The binder covers a mostly helical surface of a phosphohydrolase from Pseudomonadales. A helix near the target's C-terminus supplies most of this surface, with aliphatic side chains set among histidines and other polar groups, and residues from earlier in the chain complete it.

Target sequence: MSWILTRSGRKFDLANPTADMVDPTDIAHSLSMQCRFNGHTRHYYSVAQHCYLVSDLVPTEYRLEALLHDATEAYVGDLVRPLKEGMRDFANSHSDECLYDLTERRVWIAICQRFDLEPVLPDCVRHADLVALATEKRDLMPEHPEPWPCLEGVEPNAVPIDPWQPSQAAIHYHGRLLELLATTHRRRSA

The binder is a 63-residue, three-helix minibinder with the starting sequence: MSFLERLYASPQGKKKKRLMEKFKEISSSYSDEEKNELLDELLEEYDEVFAEMVDIIDEEFSK

Modelled complex:
């Protein structure tokens, strides 16, 4: 069995995802129900709120891409970086590509087709993701003396995070997604 | 009138506005536990409205 049943009642095929399987309501619901950092934050903090924060940290023309940059996690889950890196290392040692990365890429392409997005994310989205991570570490994670190398030179956002409960996160994410879908100019055919 | 103005003037857009007003009231008025129960009920109403508005957007951009 290569498919999952989504909140909207759709059959989403992880082996062969297509744009018509992608429902914005499923994305907002699923991301709001998934905690960041495998749930190790001091309080519940969702992938949906993370994406909302990243969308606040980019120029207006890139907010849709920022809001959707982790939308694949509605279908493949949010795995902590060390686990993903271990899976990649294992696959590479056997001259293979990691199945998780392959699946995530296929899902991402389907999402981009659904919303007419370029699959390559803008550099400002990648930077905003690091700023969000630095902010989340400051506001939500336990203190630890060992620094995170990926955050070297990254300043957190000035506004402290007020973590949302799942229903709050879903409502905020839905609202922003709807507005951005209605107002954003998207890629054109070449 | 822009598409966004037409979307928010539609019956679906007006319903979304009323639901967002309820969300703001709940968010300012209740404890965290009470908010979650009320927001769960509100989110069910939002799911229907959001799906309808997404369909309107899809039709506009499929032309």
């Amino acid at each position: 069995m290569s498919w999952i049943l989504t909140r909207s009642g759709r059959k989403f095929d992880l082996a062969n995802p297509t744009a018509d399987m992608v429902d914005p309501t499923d994305i907002a619901h699923s991301l709001s129900m998934q905690c960041r950092f495998n749930g190790h934050t001091r309080h519940y903090y969702s992938v949906a709120q993370h994406c909302y924060l990243v969308s606040d940290l980019v120029p207006t023309e890139y907010r849709l891409e920022a809001l959707l940059h982790d939308a694949t996690e509605a279908y493949v889950g949010d795995l902590v970086r060390p686990l993903k890196e271990g899976m990649r290392d294992f696959a590479n040692s056997h001259s293979d590509e990691c199945l998780y990365d392959l699946t995530e890429r296929r899902v991402w392409i389907a999402i981009c087709q659904r919303f007419d997005l370029e699959p390559v994310l803008p550099d400002c989205v990648r930077h905003a993701d690091l700023v969000a991570l630095a902010t989340e570490k400051r506001d939500l994670m336990p203190e630890h003396p060992e620094p995170w190398p990926c955050l070297e030179g990254v300043e957190p956002n000035a506004v402290p995070i007020d973590p949302w409960q799942p229903s709050q996160a879903a409502i905020h994410y839905h609202g922003r997604l709807l507005e951005l879908l209605a107002t954003t100019h998207r890629r054109r055919s070449a | 009138m822009s598409f966004l103005e037409r979307l928010y003037a539609s019956p679906q857009g007006k319903k979304k506005k009323r639901l967002m007003e309820k969300f703001k009231e709940i968010s300012s008025s209740y404890s965290d536990e009470e908010k979650n129960e009320l927001l769960d009920e509100l989110l069910e109403e939002y799911d229907e409205v959001f799906a309808e508005m997404v369909d309107i957007i899809d039709e506009e951009f499929s032309k």

All structures and binding effects described here are computed, and experiments would be needed to confirm them. The starting design has no reliably modelled position on the target and serves as the first running best.

The first design carries F50Y, in binder helix 3, and ranks lower than the start. The edit adds a hydroxyl to the aromatic ring. Neither version can be placed on the target with confidence, so no contact explains the difference, and F50 is kept.

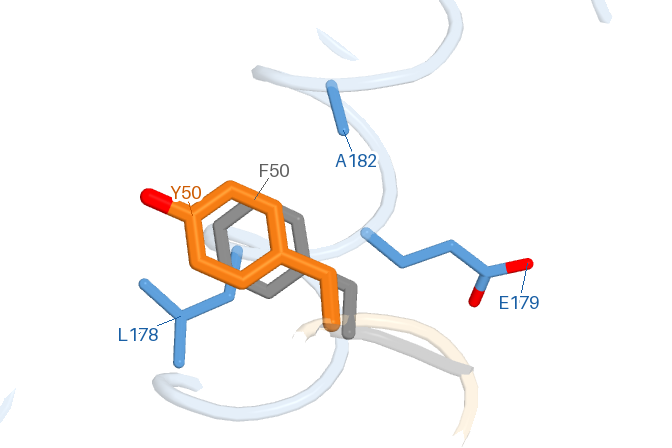
F50Y is shown near target L178, E179 and A182, with the old binder laid onto the new pose, the old side chain gray, the new one orange and target residues blue. These views use one predicted model apiece and draw its polar contacts as dashes; the text counts only contacts that most of the models share.

L4Y+Y46L is predicted to improve binding greatly. The binder now takes up a defined position. In helix 1, Y4 hydrogen-bonds to target E179 and rests against E179, A182 and T183, while L46 in helix 3 meets target I171, a natural pairing of aliphatic side chains. This comparison cannot divide the credit between the edits, and both pass into the new running best.

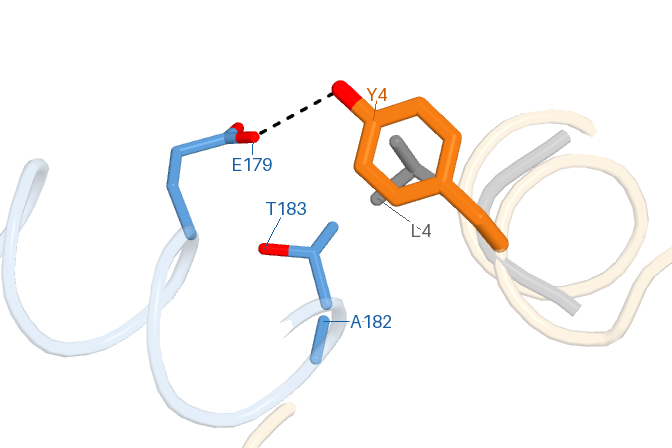
L4Y is shown with target E179, A182 and T183.

N36D+L43I+F50L, all in helix 3, ranks far lower. In the running best, binder N36 touches target Q165, L43 lies against target S167, A170 and I171, and F50 covers target H174, G175 and L178. With a new negative charge and reshaped hydrophobic side chains, the binder no longer has a dependable placement. No single edit can be blamed, and none is retained.

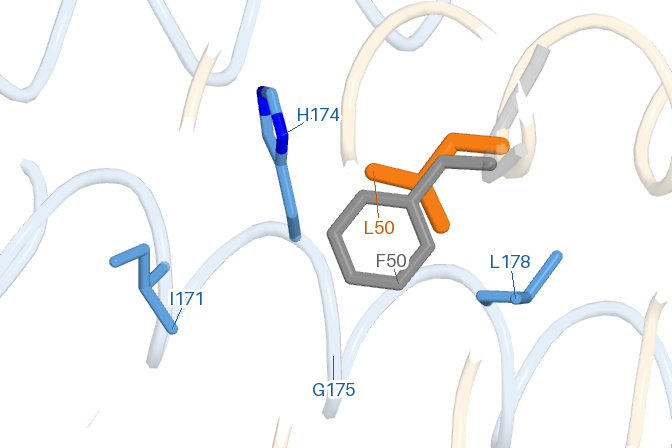
F50L is shown with target I171, H174, G175 and L178.

For D40V+F50L, the result is a large predicted loss. Valine cannot make the side-chain hydrogen bond that binder D40 forms with target S167, and leucine offers less flat surface than phenylalanine to target H174, G175 and L178. Either change could matter, but the new binding arrangement is too uncertain to tell. The running best is unchanged.

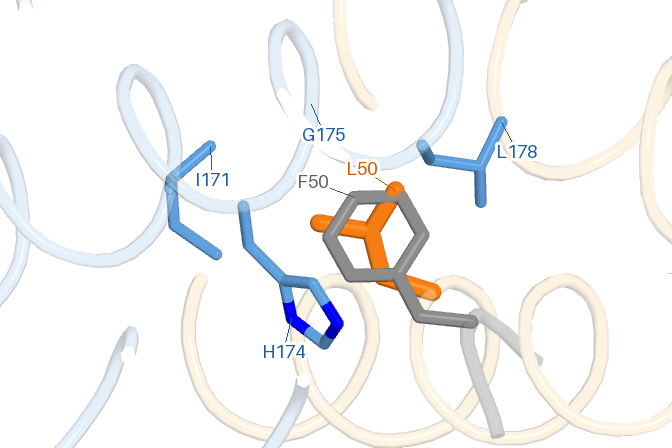
The F50L edit of this pair appears beside target I171, H174, G175 and L178.

Y4W alone is computed to be strongly unfavorable. Tyrosine hydrogen-bonds to target E179 and also contacts A182 and T183, whereas tryptophan keeps only A182. Binder I57 also loses touch with target L178. The larger indole may fit poorly against this end of the target helix and disturb the neighboring packing, and Y4 stays.

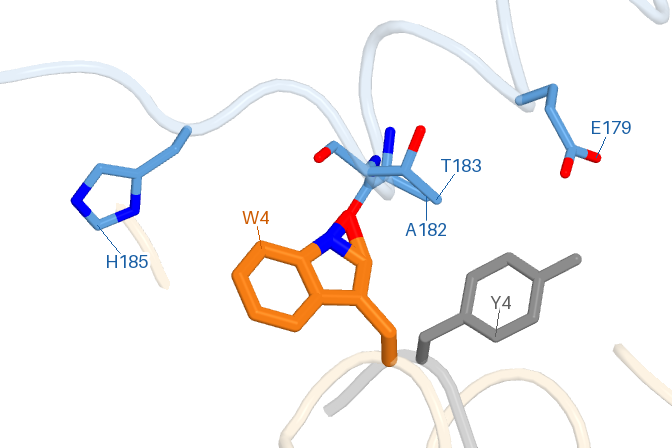
Y4W is shown with target E179, A182, T183 and H185.

L43K, in helix 3, brings a large predicted gain. Lysine preserves the leucine's contacts with target S167, A170 and I171 and adds a hydrogen bond to target H29. Nearby, binder E44 gains a salt bridge to target R7, and binder D47 now contacts target T25 and hydrogen-bonds to H174, although binder I57 leaves target L178. A long aliphatic stem with a polar tip appears to suit this boundary between nonpolar and polar surface. The design becomes the running best.

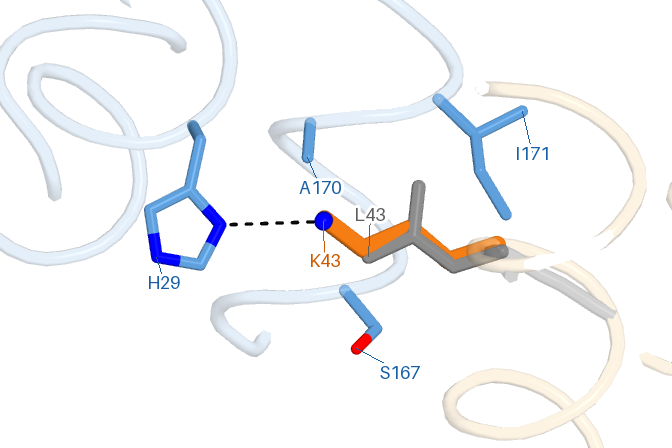
L43K is shown with target H29, S167, A170 and I171.

Y4R+F50Y+M53I is predicted to impair binding. Binder R4 forms a salt bridge to target E179 and still touches T183, but gives up the tyrosine's packing against E179 and A182. Binder Y50 and I53 keep the partners of the residues they replace, while F3 and V54 gain contacts with target A182 and L178, respectively. These contacts do not clearly account for the decline, and the edits are dropped.

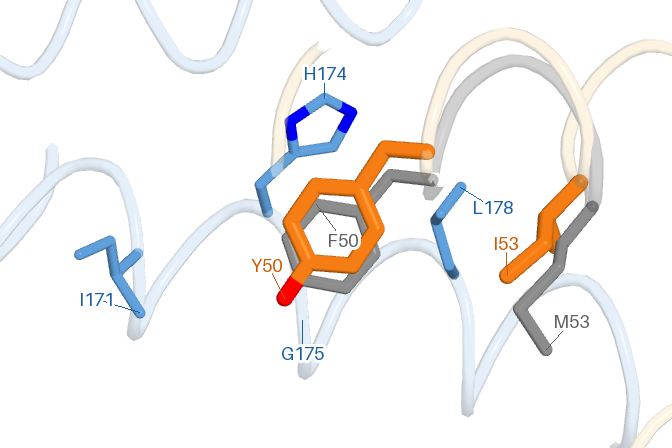
F50Y and M53I are shown with target I171, H174, G175 and L178.

Y4L, which restores the starting residue, is predicted to be tolerated, with essentially no change in rank. Leucine still lies against target A182 and T183, but the hydrogen bonds from binder Y4 and Y8 to target E179 disappear. They therefore seem dispensable, at least with K43 present. This hints that Y46L mattered more in the earlier pair, although the background differs. The running best keeps Y4.

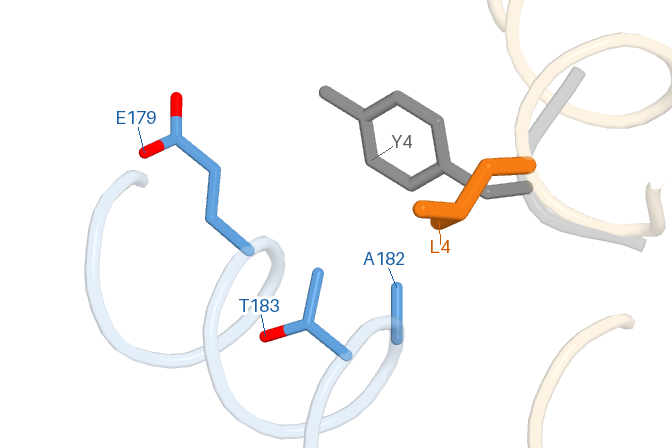
Y4L is shown with target E179, A182 and T183.

With S27M, in helix 2, the design ranks far lower. The small serine only grazes target Q168, and with methionine in its place the binder cannot be positioned reliably. So slight an original contact does not explain so large an effect, and the running best stands.

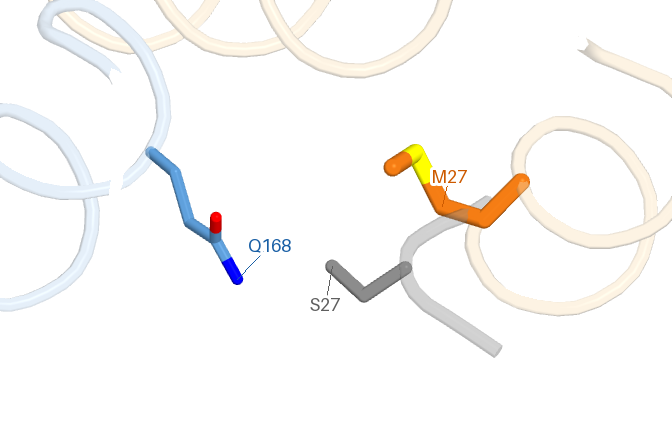
S27M is shown near target Q168, with the variant laid onto the earlier design's pose.

F50Q ranks about level with the running best. Glutamine loses the ring's contact with target G175 but stays against H174 and L178 and adds a hydrogen bond to H174. Binder L39 and K43 also gain packing with target I171 and H29, respectively. The new interactions may offset the lost nonpolar surface, so an aromatic ring appears not to be essential here. F50 is nevertheless retained.

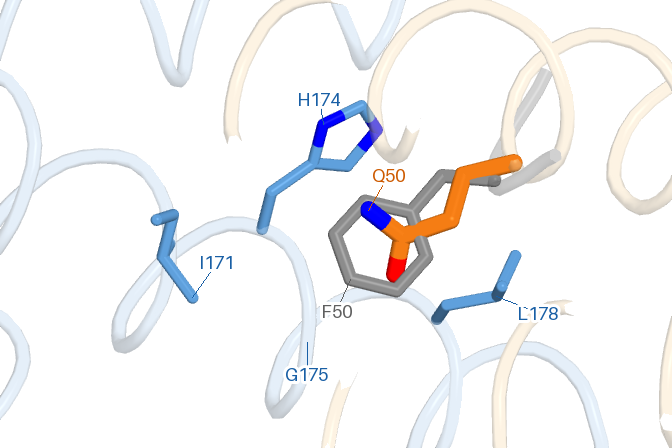
F50Q is shown with target I171, H174, G175 and L178.

D40A is computed to be roughly neutral. The hydrogen bond from this helix 3 position to target S167 gives way to a marginal contact. The bond apparently contributes little, perhaps because water can satisfy the same groups. The edit is not carried forward.

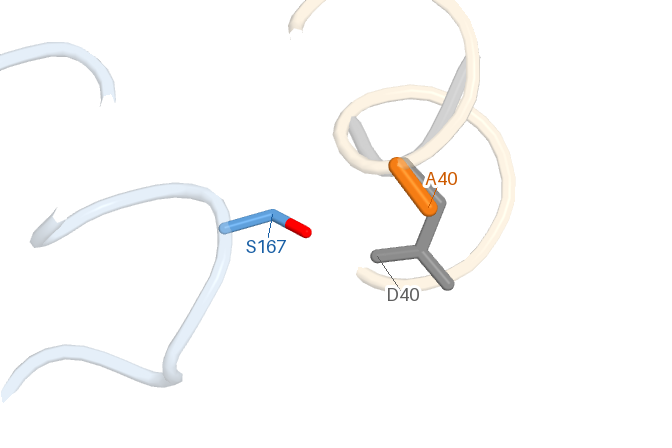
D40A is shown with target S167.

F3I+D47Y+D58Q is predicted to be highly damaging. Binder position 3 only brushes target A182 with either residue. Y47 keeps contact with target T25, reaches A170 and hydrogen-bonds to H29, but lacks the aspartate's bond to H174. Q58 reduces a salt bridge with target R114 to a hydrogen bond. Elsewhere, binder K43 gains a bond to target S167, while Y4 and Y8 disengage from target E179. Removing acidic groups or adding bulk beside K43 could be responsible, but neither is isolated, and all the edits are discarded.

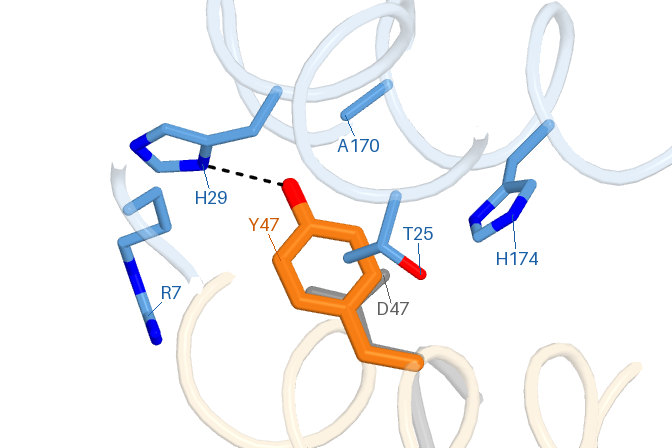
D47Y is shown with target R7, T25, H29, A170 and H174.

F23Y+S27M+F61K ranks higher. In helix 2, Y23 preserves the ring's contacts with target Q168, I171 and H172 and adds hydrogen bonds to Q168 and H172. M27 settles against target Q168, which binder L39 leaves. In helix 3, K61 trades a glancing contact with target R188 for packing against H185, and K43 gains packing with target H29. The tyrosine hydroxyl is a plausible contributor, though it is not tested alone. Because S27M by itself is a large predicted loss, its effect seems to depend on the accompanying edits. All three enter the running best.

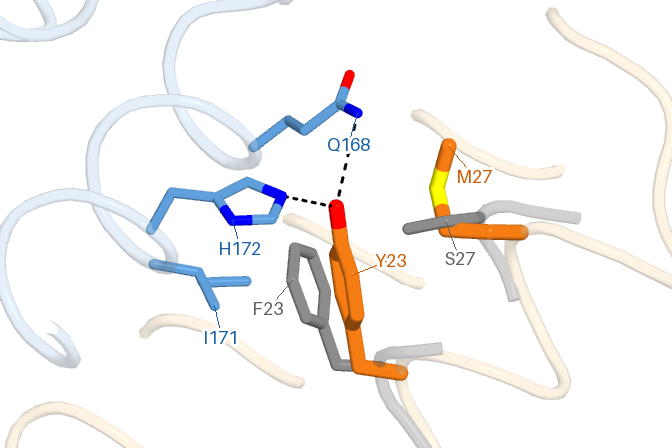
F23Y and S27M are shown with target Q168, I171 and H172.

E44D+F50V+I57F, along helix 3, is computed to be unfavorable. The shorter D44 scarcely reaches target R7 and loses the salt bridge, V50 no longer touches target G175, and F57 keeps target L181 and H185 but not A182. Binder F3 picks up target A182, while Y4 and Y8 lose target E179. Binder K61 bonds to the backbone of target R114, but this brings like charges close together. The cause may be spread across these changes, and none of the edits is kept.

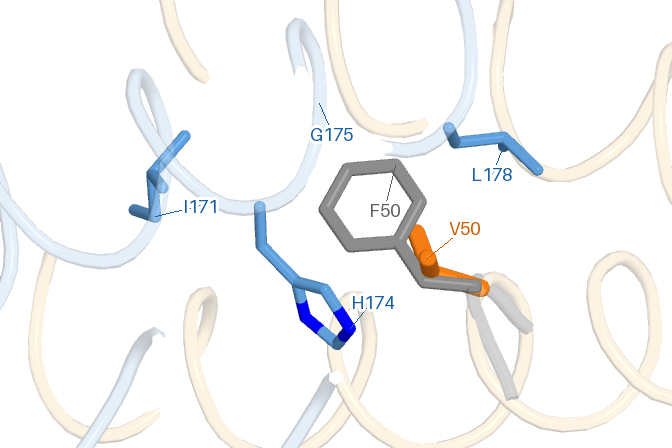
F50V is shown with target I171, H174, G175 and L178.

L42F+K43I+E60Q gives a large predicted loss. F42 meets target I171 as leucine does. I43 retains target S167 and I171 but loses A170 and all contact with H29, and Q60 has no stable partner where E60 rests on target H185. Binder L39 gains target S167, and Y4 and Y8 again lose target E179. Removal of the lysine is a likely factor, given the result for L43K alone, although the other edits may contribute. The running best is unchanged.

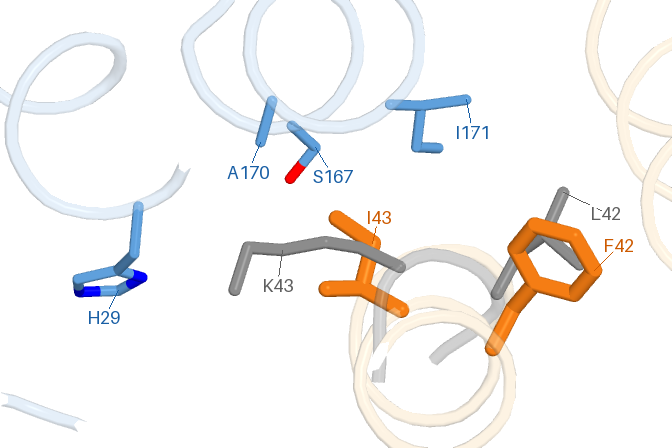
K43I and L42F are shown with target H29, S167, A170 and I171.

Y4L+K43I+D47E ranks lower than the running best. Binder L4 touches only target T183, and I43 only target I171. The longer E47 stays on target T25 but exchanges the hydrogen bond to H174 for a salt bridge to R7. Binder Y8 loses target E179, and Y23 loses target Q168. Since Y4L alone is tolerated in an earlier background, the helix 3 edits are the likelier cause. None of the three is adopted.

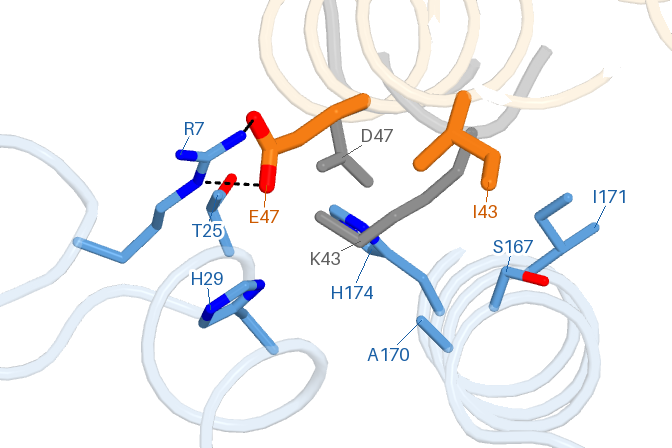
K43I and D47E are shown with target R7, T25, H29, S167, A170, I171 and H174.

The best design overall carries L4Y+F23Y+S27M+L43K+Y46L+F61K. It ranks far higher than the start and has a confidently predicted interface.

Its sequence is: MSFYERLYASPQGKKKKRLMEKYKEIMSSYSDEEKNELLDELKEELDEVFAEMVDIIDEEKSK

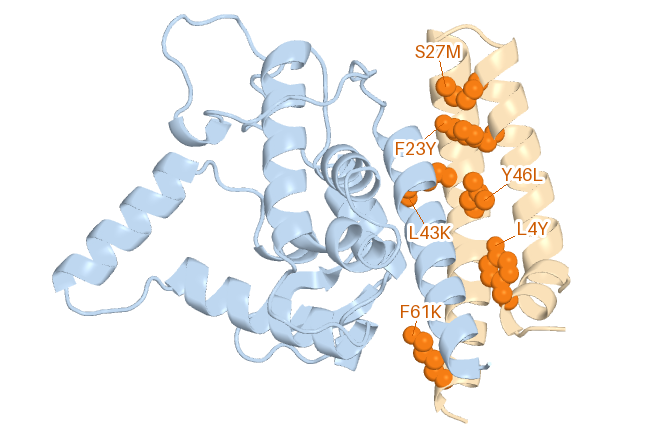
The whole final complex is shown with the target pale blue, the binder pale orange and the side chains that differ from the start as orange spheres.

The predictions favor a binder that lays helix 3 along the target's C-terminal helix, with nonpolar contacts in the middle and polar ones alongside. Binder M20, Y23, L42 and L46 gather around target I171, F50 and M53 cover target L178, and I57 meets target L181, A182 and H185. The clearest single preference is for lysine at binder position 43, whose stem packs while its tip reaches target H29. The best design also keeps acidic E44, D47 and D58 opposite target R7, H174 and R114, and a tyrosine at 23 that bonds to target Q168 and H172, though these are tested only in combinations.

Other binder positions allow some choice: tyrosine or leucine at 4, aspartate or alanine at 40, and phenylalanine or glutamine at 50. The predictions disfavor tryptophan at 4 and methionine at 27 introduced alone. Every design with isoleucine at 43, or with tyrosine, leucine or valine at 50, also ranks lower, mostly alongside other edits. An added hydrogen bond or salt bridge does not ensure a predicted gain; the favored polar edits at 23 and 43 add their bonds while preserving the packing already made at those positions.